# Side-chain replacements in a minibinder for a DinB family protein

This site on a DinB family protein from Peribacillus mixes several kinds of chemistry. Hydrophobic side chains lie among histidines on its helices, while the surrounding loops offer charges, aromatic rings and exposed backbone. A binder must cover the greasy surface without burying polar groups unpartnered.

Target sequence: MNFIEYDLLFESRNQLIEEIMNLDENMLNHRPVPEVWNIAQICHHLYLTEQVFTEAIAYGLRERDFNNIIQKNIYFVTDRTRKFASPDNISPSANPFQLSTLMDLLGESRDRLLQVLYDMDTDTILNRKKAKHPMFGDLSLDQWIELLSLHEQRHIKQIQEIKSSV

Starting binder, 67 residues: MDDNIREFFEKFLKETGITPEEFEELAEYLKENGYIDDDTPEEEFKLMVMIFILMFSDSPNFFFFSQ

This is the structural model for those sequences.
């Protein structure tokens, strides 16, 4: 598979790994203030997001084709000046993570995603498949894949901000 | 619903610490406020709620919008 979305996934993941691969436990678990995640929590969130995106993509692949799915402005998610809130009673794991555990989880979620994409019929047209996104509505699967990398890029910036604050 | 999706949903709740009751409360809120159609198939609906939880998770403070 040679989609531009595929290159974006690999480039984004390589950048993420470069940001975290040499962090010690103190940096990995450092919270700048109580209101923000530490880097370990961000990585765990990226793992969870990739798992759910993969299932949404797999769901869309099982559905029929649609014509003229409207392309959405998904690029605003990389803008760190836009803040999104999470539900009050939902928290990332409080347990300290080891770097090796986070790397294994990120590998596991990536392997599942790549397997789903590898198993597509060769005549699949991604922009004729869709799944509902709560913010964007009907989102074509090419944009689901691109959005995953954009969301990861947003959090790479967050990781860079945390690393700079120490 | 596929047994694989059921197992995934249970894993998601376990890994996030969200109780089934908390998930259903959020799902009802999203329906009542027009973010999700009542006619959406159950599998797609659960995926939408999971995406909502994760994509809007940027800080501990929860707030459903912006208008």
């Amino acid at each position: 598979m040679n989609f531009i979305e595929y290159d974006l996934l690999f480039e984004s993941r390589n950048q993420l790994i470069e940001e975290i691969m040499n962090l010690d436990e103190n940096m990995l678990n450092h919270r700048p203030v109580p209101e923000v995640w530490n880097i370990a929590q961000i990585c765990h969130h990226l793992y969870l997001t990739e798992q759910v995106f993969t299932e949404a993509i797999a769901y869309g692949l099982r559905e029929r084709d649609f014509n003229n799915i409207i392309q959405k402005n998904i690029y605003f998610v990389t803008d760190r000046t836009r803040k999104f809130a999470s539900p009050d009673n939902i928290s990332p794991s409080a347990n300290p993570f080891q770097l090796s555990t986070l790397m294994d989880l990120l590998g596991e979620s990536r392997d599942r995603l790549l397997q789903v994409l590898y198993d597509m019929d060769t005549d699949t047209i991604l922009n004729r498949k869709k799944a509902k996104h709560p913010m964007f509505g009907d989102l074509s699967l090419d944009q689901w894949i691109e959005l995953l990398s954009l969301h990861e890029q947003r959090h790479i910036k967050q990781i860079q901000e945390i690393k700079s604050s120490v | 619903m596929d047994d694989n999706i059921r197992e995934f949903f249970e894993k998601f709740l376990k890994e996030t610490g969200i109780t089934p009751e908390e998930f259903e409360e959020l799902a009802e809120y999203l329906k009542e406020n027009g973010y999700i159609d009542d006619d959406t198939p159950e599998e797609e609906f659960k995926l939408m709620v999971m995406i909502f939880i994760l994509m809007f998770s940027d800080s501990p403070n929860f707030f459903f919008f912006s208008q």

All structures and binding outcomes here come from computation, and none has been measured. Each mutant is built on the best design so far, called the reference, and compared with it. Replaced residues belong to the binder, and the residues they contact belong to the target. Because replacements come in groups, explanations are inferences.

## Phenylalanine 8 to lysine, isoleucine 53 to valine, leucine 54 to alanine, phenylalanine 62 to leucine

Phe8, on the binder's first helix, lies against target Gln51, Val52 and Glu55. On the third helix, Ile53 meets Ile90 and Leu54 nestles among His45, Leu48, Thr49 and Val52. Phe62, in the tail, grazes Ala85. Predicted binding is far weaker, with no reliable placement on the target. Shortening two hydrophobic side chains may leave cavities.

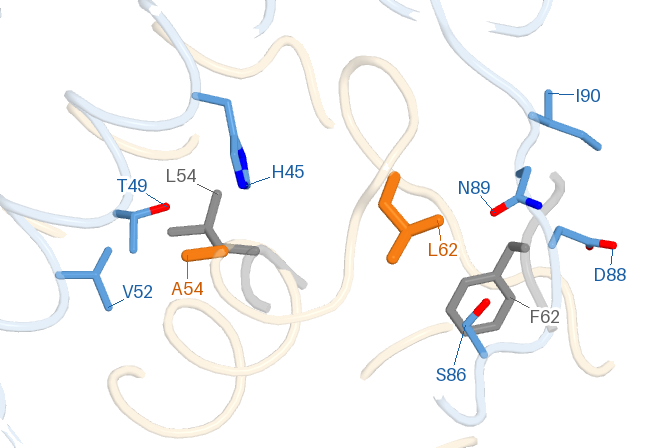
Leucine 54 to alanine and phenylalanine 62 to leucine near target His45, Val52 and Ile90, with old side chains gray, new ones orange and target residues blue. In every panel, a dashed line is a polar contact in that particular model; the description keeps to bonds found in a majority of the models.

## Isoleucine 51 to phenylalanine, phenylalanine 56 to tyrosine, asparagine 61 to glycine

Ile51, on the third helix, contacts target Val52, Phe53, His133, Pro134 and Trp144. Phe56 skims Phe84 through Ser86, and Asn61 skims Ala85. The mutant is expected to reduce affinity. Phe51 trades His133 for Ala56, Tyr56 hydrogen-bonds with Ser86, and Gly61 makes no lasting contact. A ring may be too bulky at 51.

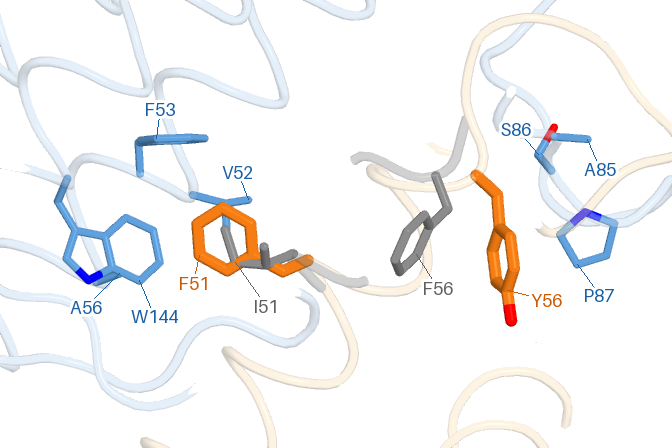
Isoleucine 51 to phenylalanine and phenylalanine 56 to tyrosine, with target Phe53, Ser86 and Trp144.

## Aspartate 37 to glutamate, glutamate 44 to tryptophan, isoleucine 51 to phenylalanine, phenylalanine 62 to isoleucine

Asp37, in a loop, brushes target Lys132. Glu44, on the third helix, touches Tyr59 and Lys132 and hydrogen-bonds to the lysine's backbone. Ile51 adjoins Trp144, and Phe62 grazes Ala85. A large drop in affinity is expected, and the complex cannot be modelled confidently. Two added rings could crowd this face.

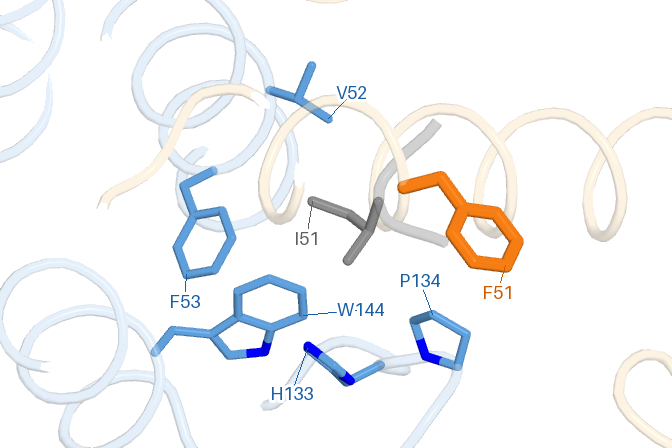
Isoleucine 51 to phenylalanine, overlaid on the earlier pose beside target His133, Pro134 and Trp144.

## Leucine 47 to valine, leucine 54 to histidine, asparagine 61 to lysine, phenylalanine 62 to tryptophan

Leu47, on the third helix, rests on target Glu55 and Tyr59, Leu54 fills its hollow, and Asn61 and Phe62 lightly touch Ala85. Predicted binding is much weaker, and no dependable pose emerges. A polar, rigid histidine may suit the Leu48 and Val52 surface poorly.

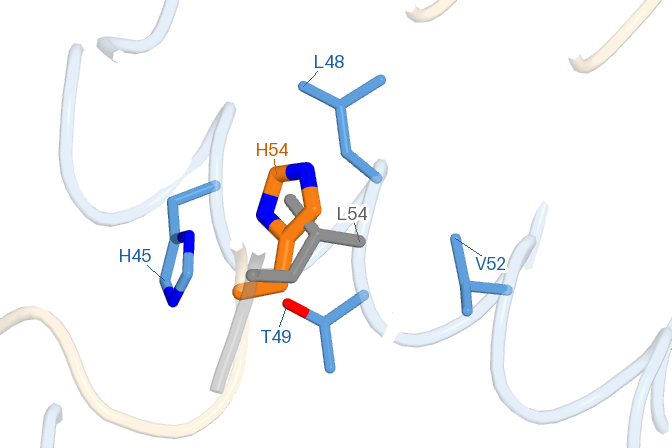
Leucine 54 to histidine among target His45, Leu48, Thr49 and Val52.

## Phenylalanine 8 to tyrosine, glutamate 44 to valine, isoleucine 53 to leucine

Phe8 covers target Gln51, Val52 and Glu55, Glu44 bonds to the Lys132 backbone, and Ile53 touches Ile90. These replacements are expected to reduce affinity. All keep their packing partners, but Val44 lacks the hydrogen bond and binder Glu43 loses its salt bridge to Arg62. Those polar losses may contribute.

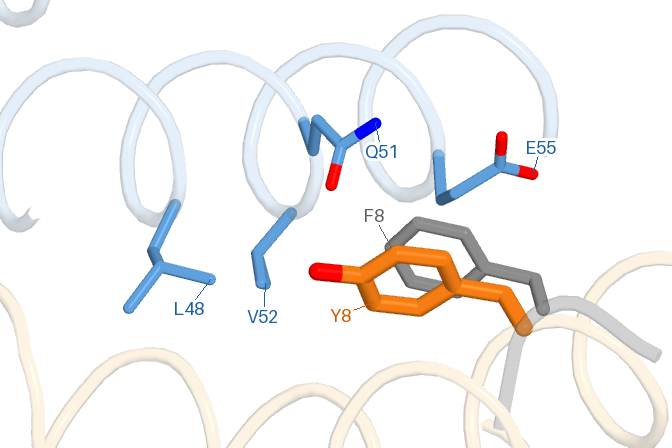
Phenylalanine 8 to tyrosine beside target Gln51, Val52 and Glu55.

## Glutamate 15 to phenylalanine, glutamate 44 to leucine, leucine 47 to asparagine, phenylalanine 62 to leucine

Glu15, on the first helix, hydrogen-bonds to target Tyr47 and Gln51. Glu44 and Leu47 share Tyr59, and Phe62 grazes Ala85. Predicted binding weakens sharply. The binder shifts: Phe15 meets His44 and Leu48, Leu44 leaves Lys132, Asn47 bonds to the Val52 backbone, and Leu62 reaches Val77. The new contacts apparently cannot repay the lost glutamate hydrogen bonds.

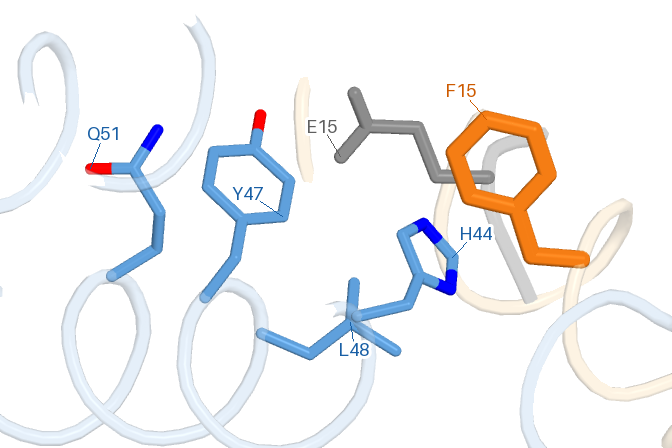
Glutamate 15 to phenylalanine near target His44, Tyr47, Leu48 and Gln51.

## Phenylalanine 8 to tyrosine, phenylalanine 56 to tryptophan, serine 57 to leucine

Phe8 sits on target Gln51, Val52 and Glu55, Phe56 skims the Ala85 loop, and Ser57, just past the third helix, touches Trp37. Predicted binding is weaker. Tyr8 and Leu57 keep their partners, and Trp56 reaches Ser86, Pro87 and Ile90. Binder Ile51 loses Phe53, so the extra bulk may unseat the helix.

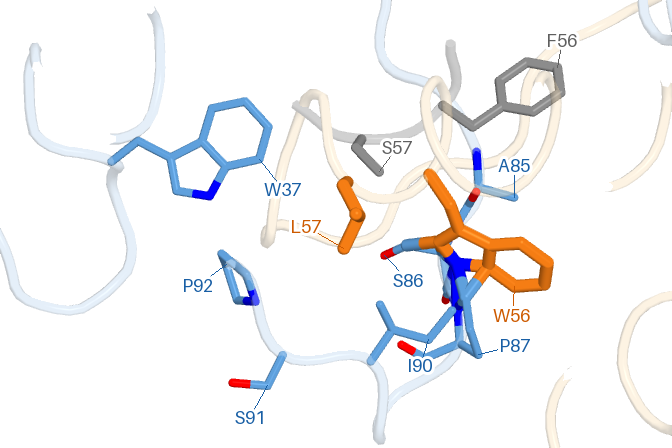
Phenylalanine 56 to tryptophan and serine 57 to leucine, with target Trp37, Pro87 and Ile90.

## Phenylalanine 8 to tyrosine, phenylalanine 52 to tryptophan, isoleucine 53 to valine, phenylalanine 62 to methionine

Phe8 contacts the target's Val52 helix, Phe52 rests on Pro134, Ile53 on Ile90, and Phe62 grazes Ala85. The combination is expected to reduce affinity greatly. The pose moves, with Trp52 adding Pro87 and Met135, Met62 joining Val53 on Ile90, and Tyr8 leaving Val52. Loop contacts may come at the expense of helix packing.

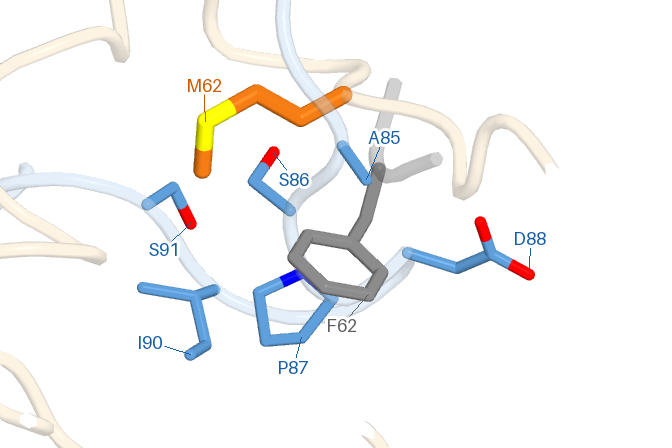
Phenylalanine 62 to methionine along the target loop containing Ala85, Pro87 and Ile90.

## Phenylalanine 8 to leucine, isoleucine 51 to threonine, phenylalanine 62 to serine

Phe8 lies on target Gln51, Val52 and Glu55, Ile51 spans Val52 to Trp144, and Phe62 scarcely meets Ala85. Predicted binding is stronger, and this mutant becomes the reference. Leu8 keeps the same partners, Thr51 retains only His133, Pro134 and Trp144, and Ser62 brushes Ser86 through Asp88. Binder Glu15 gains a hydrogen bond to His44. Smaller side chains may seat the helices more comfortably, though no single replacement can be credited.

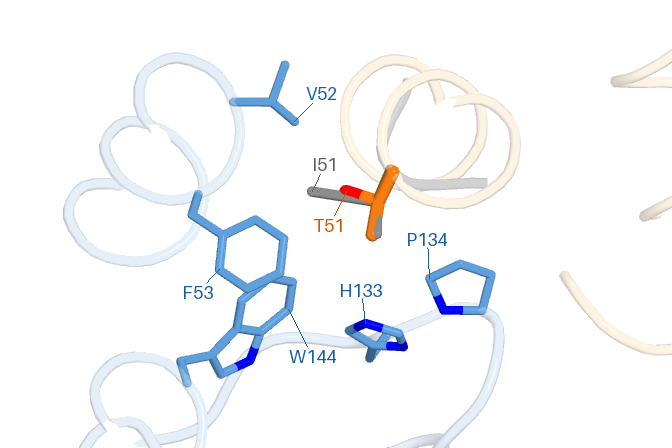
Isoleucine 51 to threonine amid target Val52, Phe53, His133, Pro134 and Trp144.

## Glutamate 44 to arginine, aspartate 58 to serine, serine 59 to asparagine

Glu44 touches target Tyr59 and Lys132. In the tail, Asp58 forms salt bridges with Arg80 and Arg154, and Ser59 brushes Ser86. Affinity is expected to fall steeply, and the binder's position becomes uncertain. Removing two acids and adding a base plausibly clashes with these positive target residues.

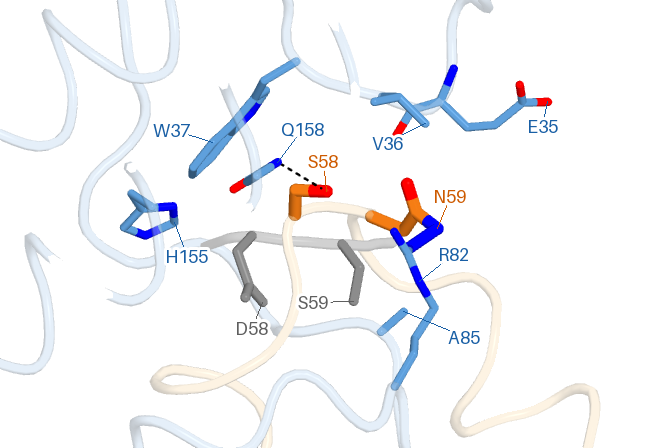
Aspartate 58 to serine and serine 59 to asparagine near target Trp37, Arg82 and Gln158.

## Leucine 8 to phenylalanine, leucine 26 to valine, leucine 54 to tyrosine, methionine 55 to isoleucine

Leu8 and Leu54 flank target Val52, Leu26 on the second helix touches Ile90, and Met55 reaches Phe53 and His151. Predicted binding is far weaker, without a trustworthy pose. A ring at 54 and a branched residue at 55 may fit the central surface badly.

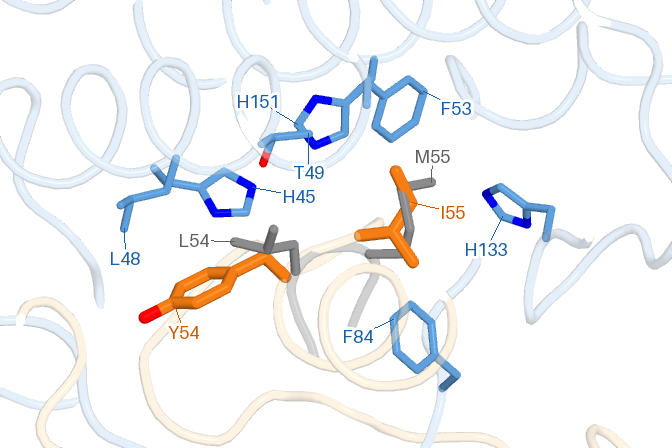
Leucine 54 to tyrosine and methionine 55 to isoleucine, with target His45, Phe53 and His151.

## Glutamate 22 to lysine, proline 41 to isoleucine, leucine 54 to tryptophan, serine 59 to aspartate

Glu22, Pro41 and Ser59 only brush target Asn89, Tyr59 and Ser86, respectively, whereas Leu54 lies against His45, Leu48 and Val52. This set is expected to reduce affinity severely, and no convincing complex results. Tryptophan overfilling the hollow is a likely cause.

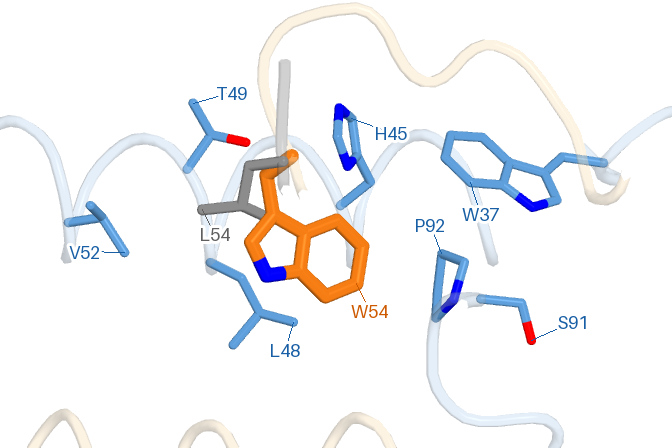
Leucine 54 to tryptophan beside target His45, Leu48 and Val52.

## Glutamate 15 to glutamine, asparagine 61 to glycine, phenylalanine 65 to leucine

Glu15 hydrogen-bonds to target His44, while Asn61 and Phe65 have no lasting partners. Predicted binding is essentially unchanged, so the reference stays. Gln15 settles on Leu48 without that bond, Gly61 skims Asp88 and Ser91, and Leu65 remains free. The charge at 15 may be dispensable.

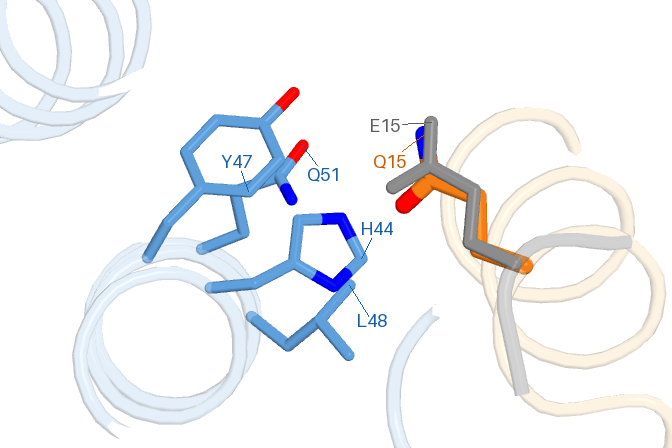
Glutamate 15 to glutamine near target His44 and Leu48.

## Asparagine 4 to arginine, serine 57 to alanine, serine 59 to glycine, phenylalanine 65 to leucine

Asn4, on the first helix, barely reaches target Glu55 and Arg112. Ser57 touches Trp37, Ser59 brushes Ser86, and Phe65 is unengaged. The mutant is expected to enhance affinity and becomes the reference. Arg4 forms a salt bridge with Glu55, despite nearby Arg112. Ala57 stays on Trp37, while Gly59 and Leu65 touch the target lightly. The new ion pair and a more pliable tail may both help.

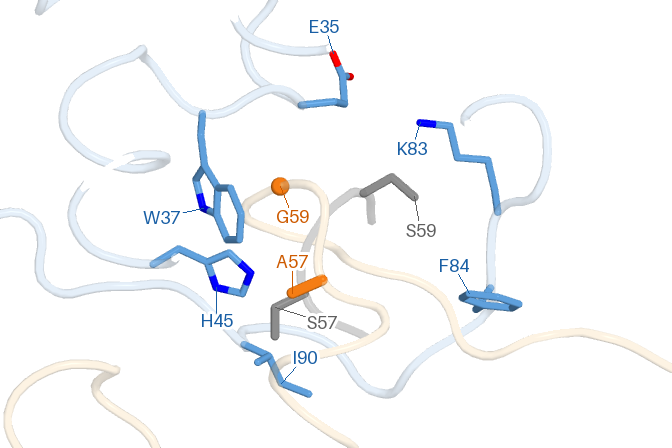
Serine 57 to alanine and serine 59 to glycine around target Glu35, Trp37 and Ile90.

## Threonine 16 to isoleucine, proline 41 to arginine, phenylalanine 63 to serine

Thr16 grazes target Leu48 and Pro41 grazes Tyr59. Phe63 lies on Phe84 and Ala85, pairing backbones with Phe84. Predicted binding is weaker. Ile16 meets Leu48 and Ile90, and Arg41 gains Tyr59 and Glu63. However, Ser63 moves to Pro87 and binder Phe64 leaves Phe84, suggesting that the tail's lost grip outweighs these gains.

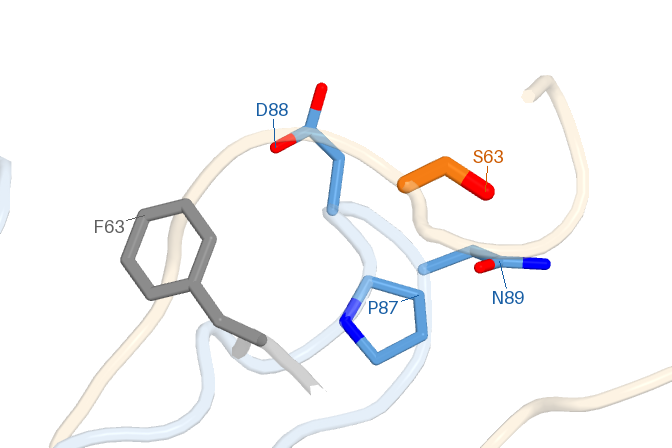
Phenylalanine 63 to serine near target Pro87, Asp88 and Asn89, with the old binder overlaid on the new pose.

## Phenylalanine 12 to leucine, isoleucine 53 to threonine, leucine 54 to phenylalanine, phenylalanine 64 to valine

Phe12 skims target Val52, Ile53 touches Ile90, Leu54 occupies its hollow, and Phe64 holds Phe84 and Ala85. A large loss of affinity is expected. Leu12 meets Leu48 and Thr53 keeps Ile90, but Phe54 loses Thr49, Val52 and the backbone hydrogen bonds to His45 and His151. Val64 moves to Lys83. Both center and tail appear loosened.

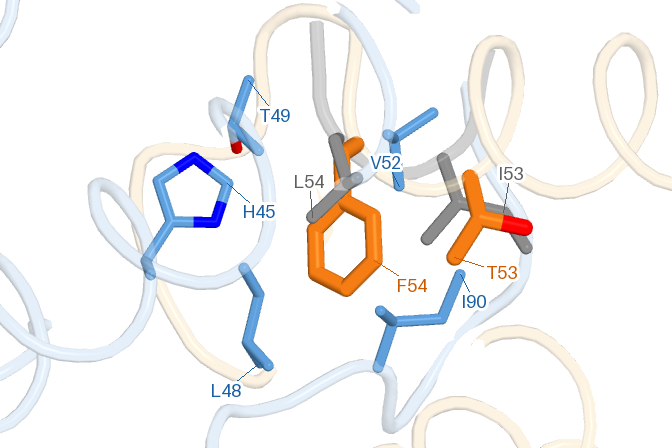
Leucine 54 to phenylalanine and isoleucine 53 to threonine, with target His45, Val52 and Ile90.

## Aspartate 37 to asparagine, leucine 47 to glutamate, phenylalanine 52 to methionine

Asp37 now forms a salt bridge with target Lys132, Leu47 rests on Glu55, and Phe52 covers Pro134 and Met135. Predicted binding is much weaker, with no credible placement. The mutant removes an ion pair and puts an acid beside Glu55, where repulsion is likely.

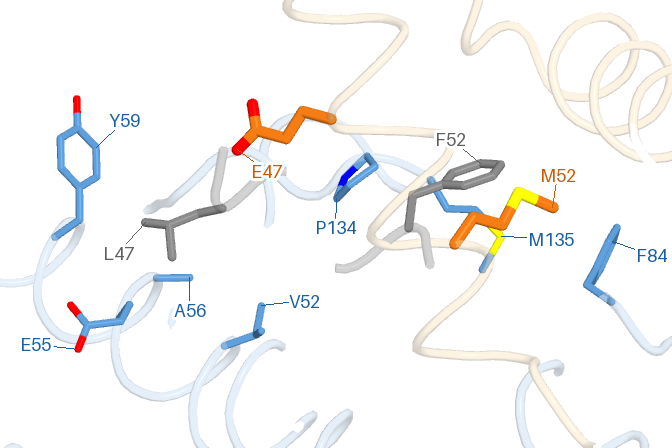
Phenylalanine 52 to methionine and leucine 47 to glutamate near target Glu55, Pro134 and Met135.

## Arginine 4 to serine, phenylalanine 12 to tryptophan, leucine 54 to phenylalanine, phenylalanine 63 to glutamate

Arg4 pairs with target Glu55, Phe12 skims Val52, Leu54 sits by His45, and Phe63 holds Phe84. Together the replacements are expected to reduce affinity greatly. Ser4 disengages, Trp12 takes over Gln51 and Val52 from binder Leu8, and Glu63 moves to Lys83. Phe54 keeps its packing but loses the His151 bond, so much of the damage may lie elsewhere.

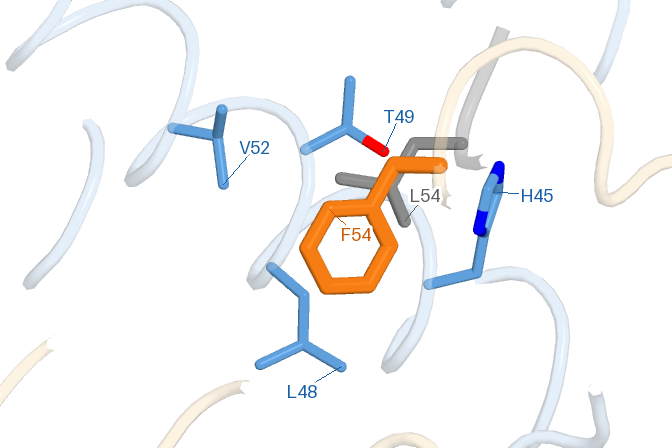
Leucine 54 to phenylalanine against target His45, Leu48, Thr49 and Val52.

## Glycine 17 to alanine, leucine 47 to phenylalanine, leucine 54 to methionine, alanine 57 to serine

Gly17, in a loop, brushes target Ser91. Leu47 touches Glu55, Leu54 fills its hollow, and Ala57 meets Trp37. Predicted binding is far weaker, and the pose is unresolved. No new contacts are available to explain why these mostly conservative replacements cost so much.

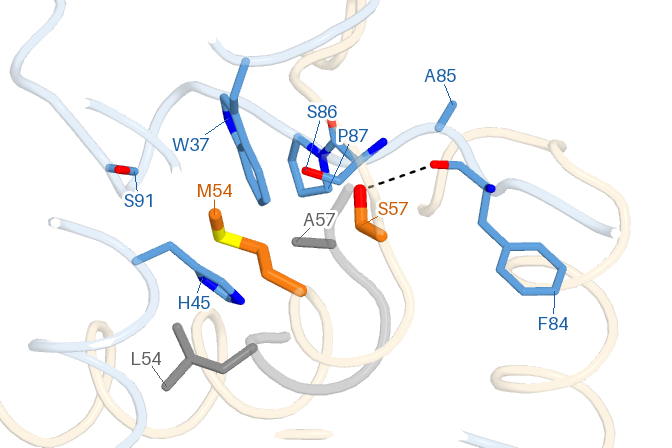
Leucine 54 to methionine and alanine 57 to serine near target Trp37 and His45.

## The resulting design

The best design combines Leu8, Thr51 and Ser62 with the later Arg4, Ala57, Gly59 and Leu65. Its predicted binding is stronger than that of the start, and its interface is modelled confidently.

Final sequence: MDDRIRELFEKFLKETGITPEEFEELAEYLKENGYIDDDTPEEEFKLMVMTFILMFADGPNSFFLSQ

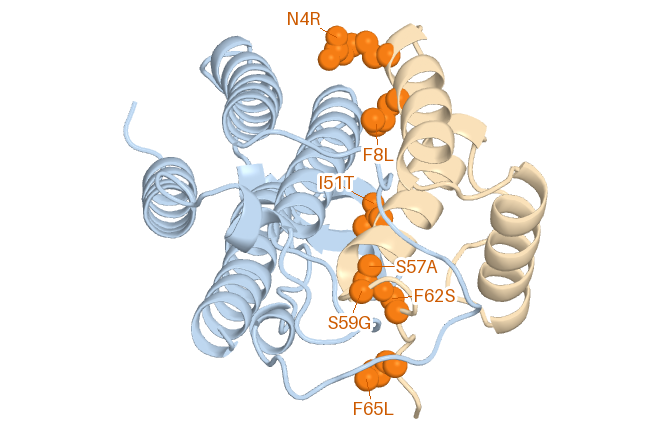
The final complex, with the target pale blue, the binder pale orange and side chains differing from the start as orange spheres.

## What the target wants

The predictions favor a closely fitted third helix. Binder Leu54 sits among target His45, Leu48, Thr49 and Val52. Every mutant replacing it has far weaker predicted binding, although each carries other replacements too. Around it, the favored pattern is a small threonine at 51 against Trp144, phenylalanine at 52 on Pro134, isoleucine at 53 on Ile90 and methionine at 55 by His151. Leucine suits position 8, and alanine suits 57.

At the rim, the predictions favor complementary charges: binder Arg4 with target Glu55, Asp37 with Lys132, and Asp58 with Arg80, Lys83 and Arg154. Phenylalanines at 63 and 64 hold the tail on target Phe84. They disfavor mutants that add bulk at 51, 52 or 56, put an acid at 47, or strip away these charged and aromatic anchors, even when new contacts appear elsewhere.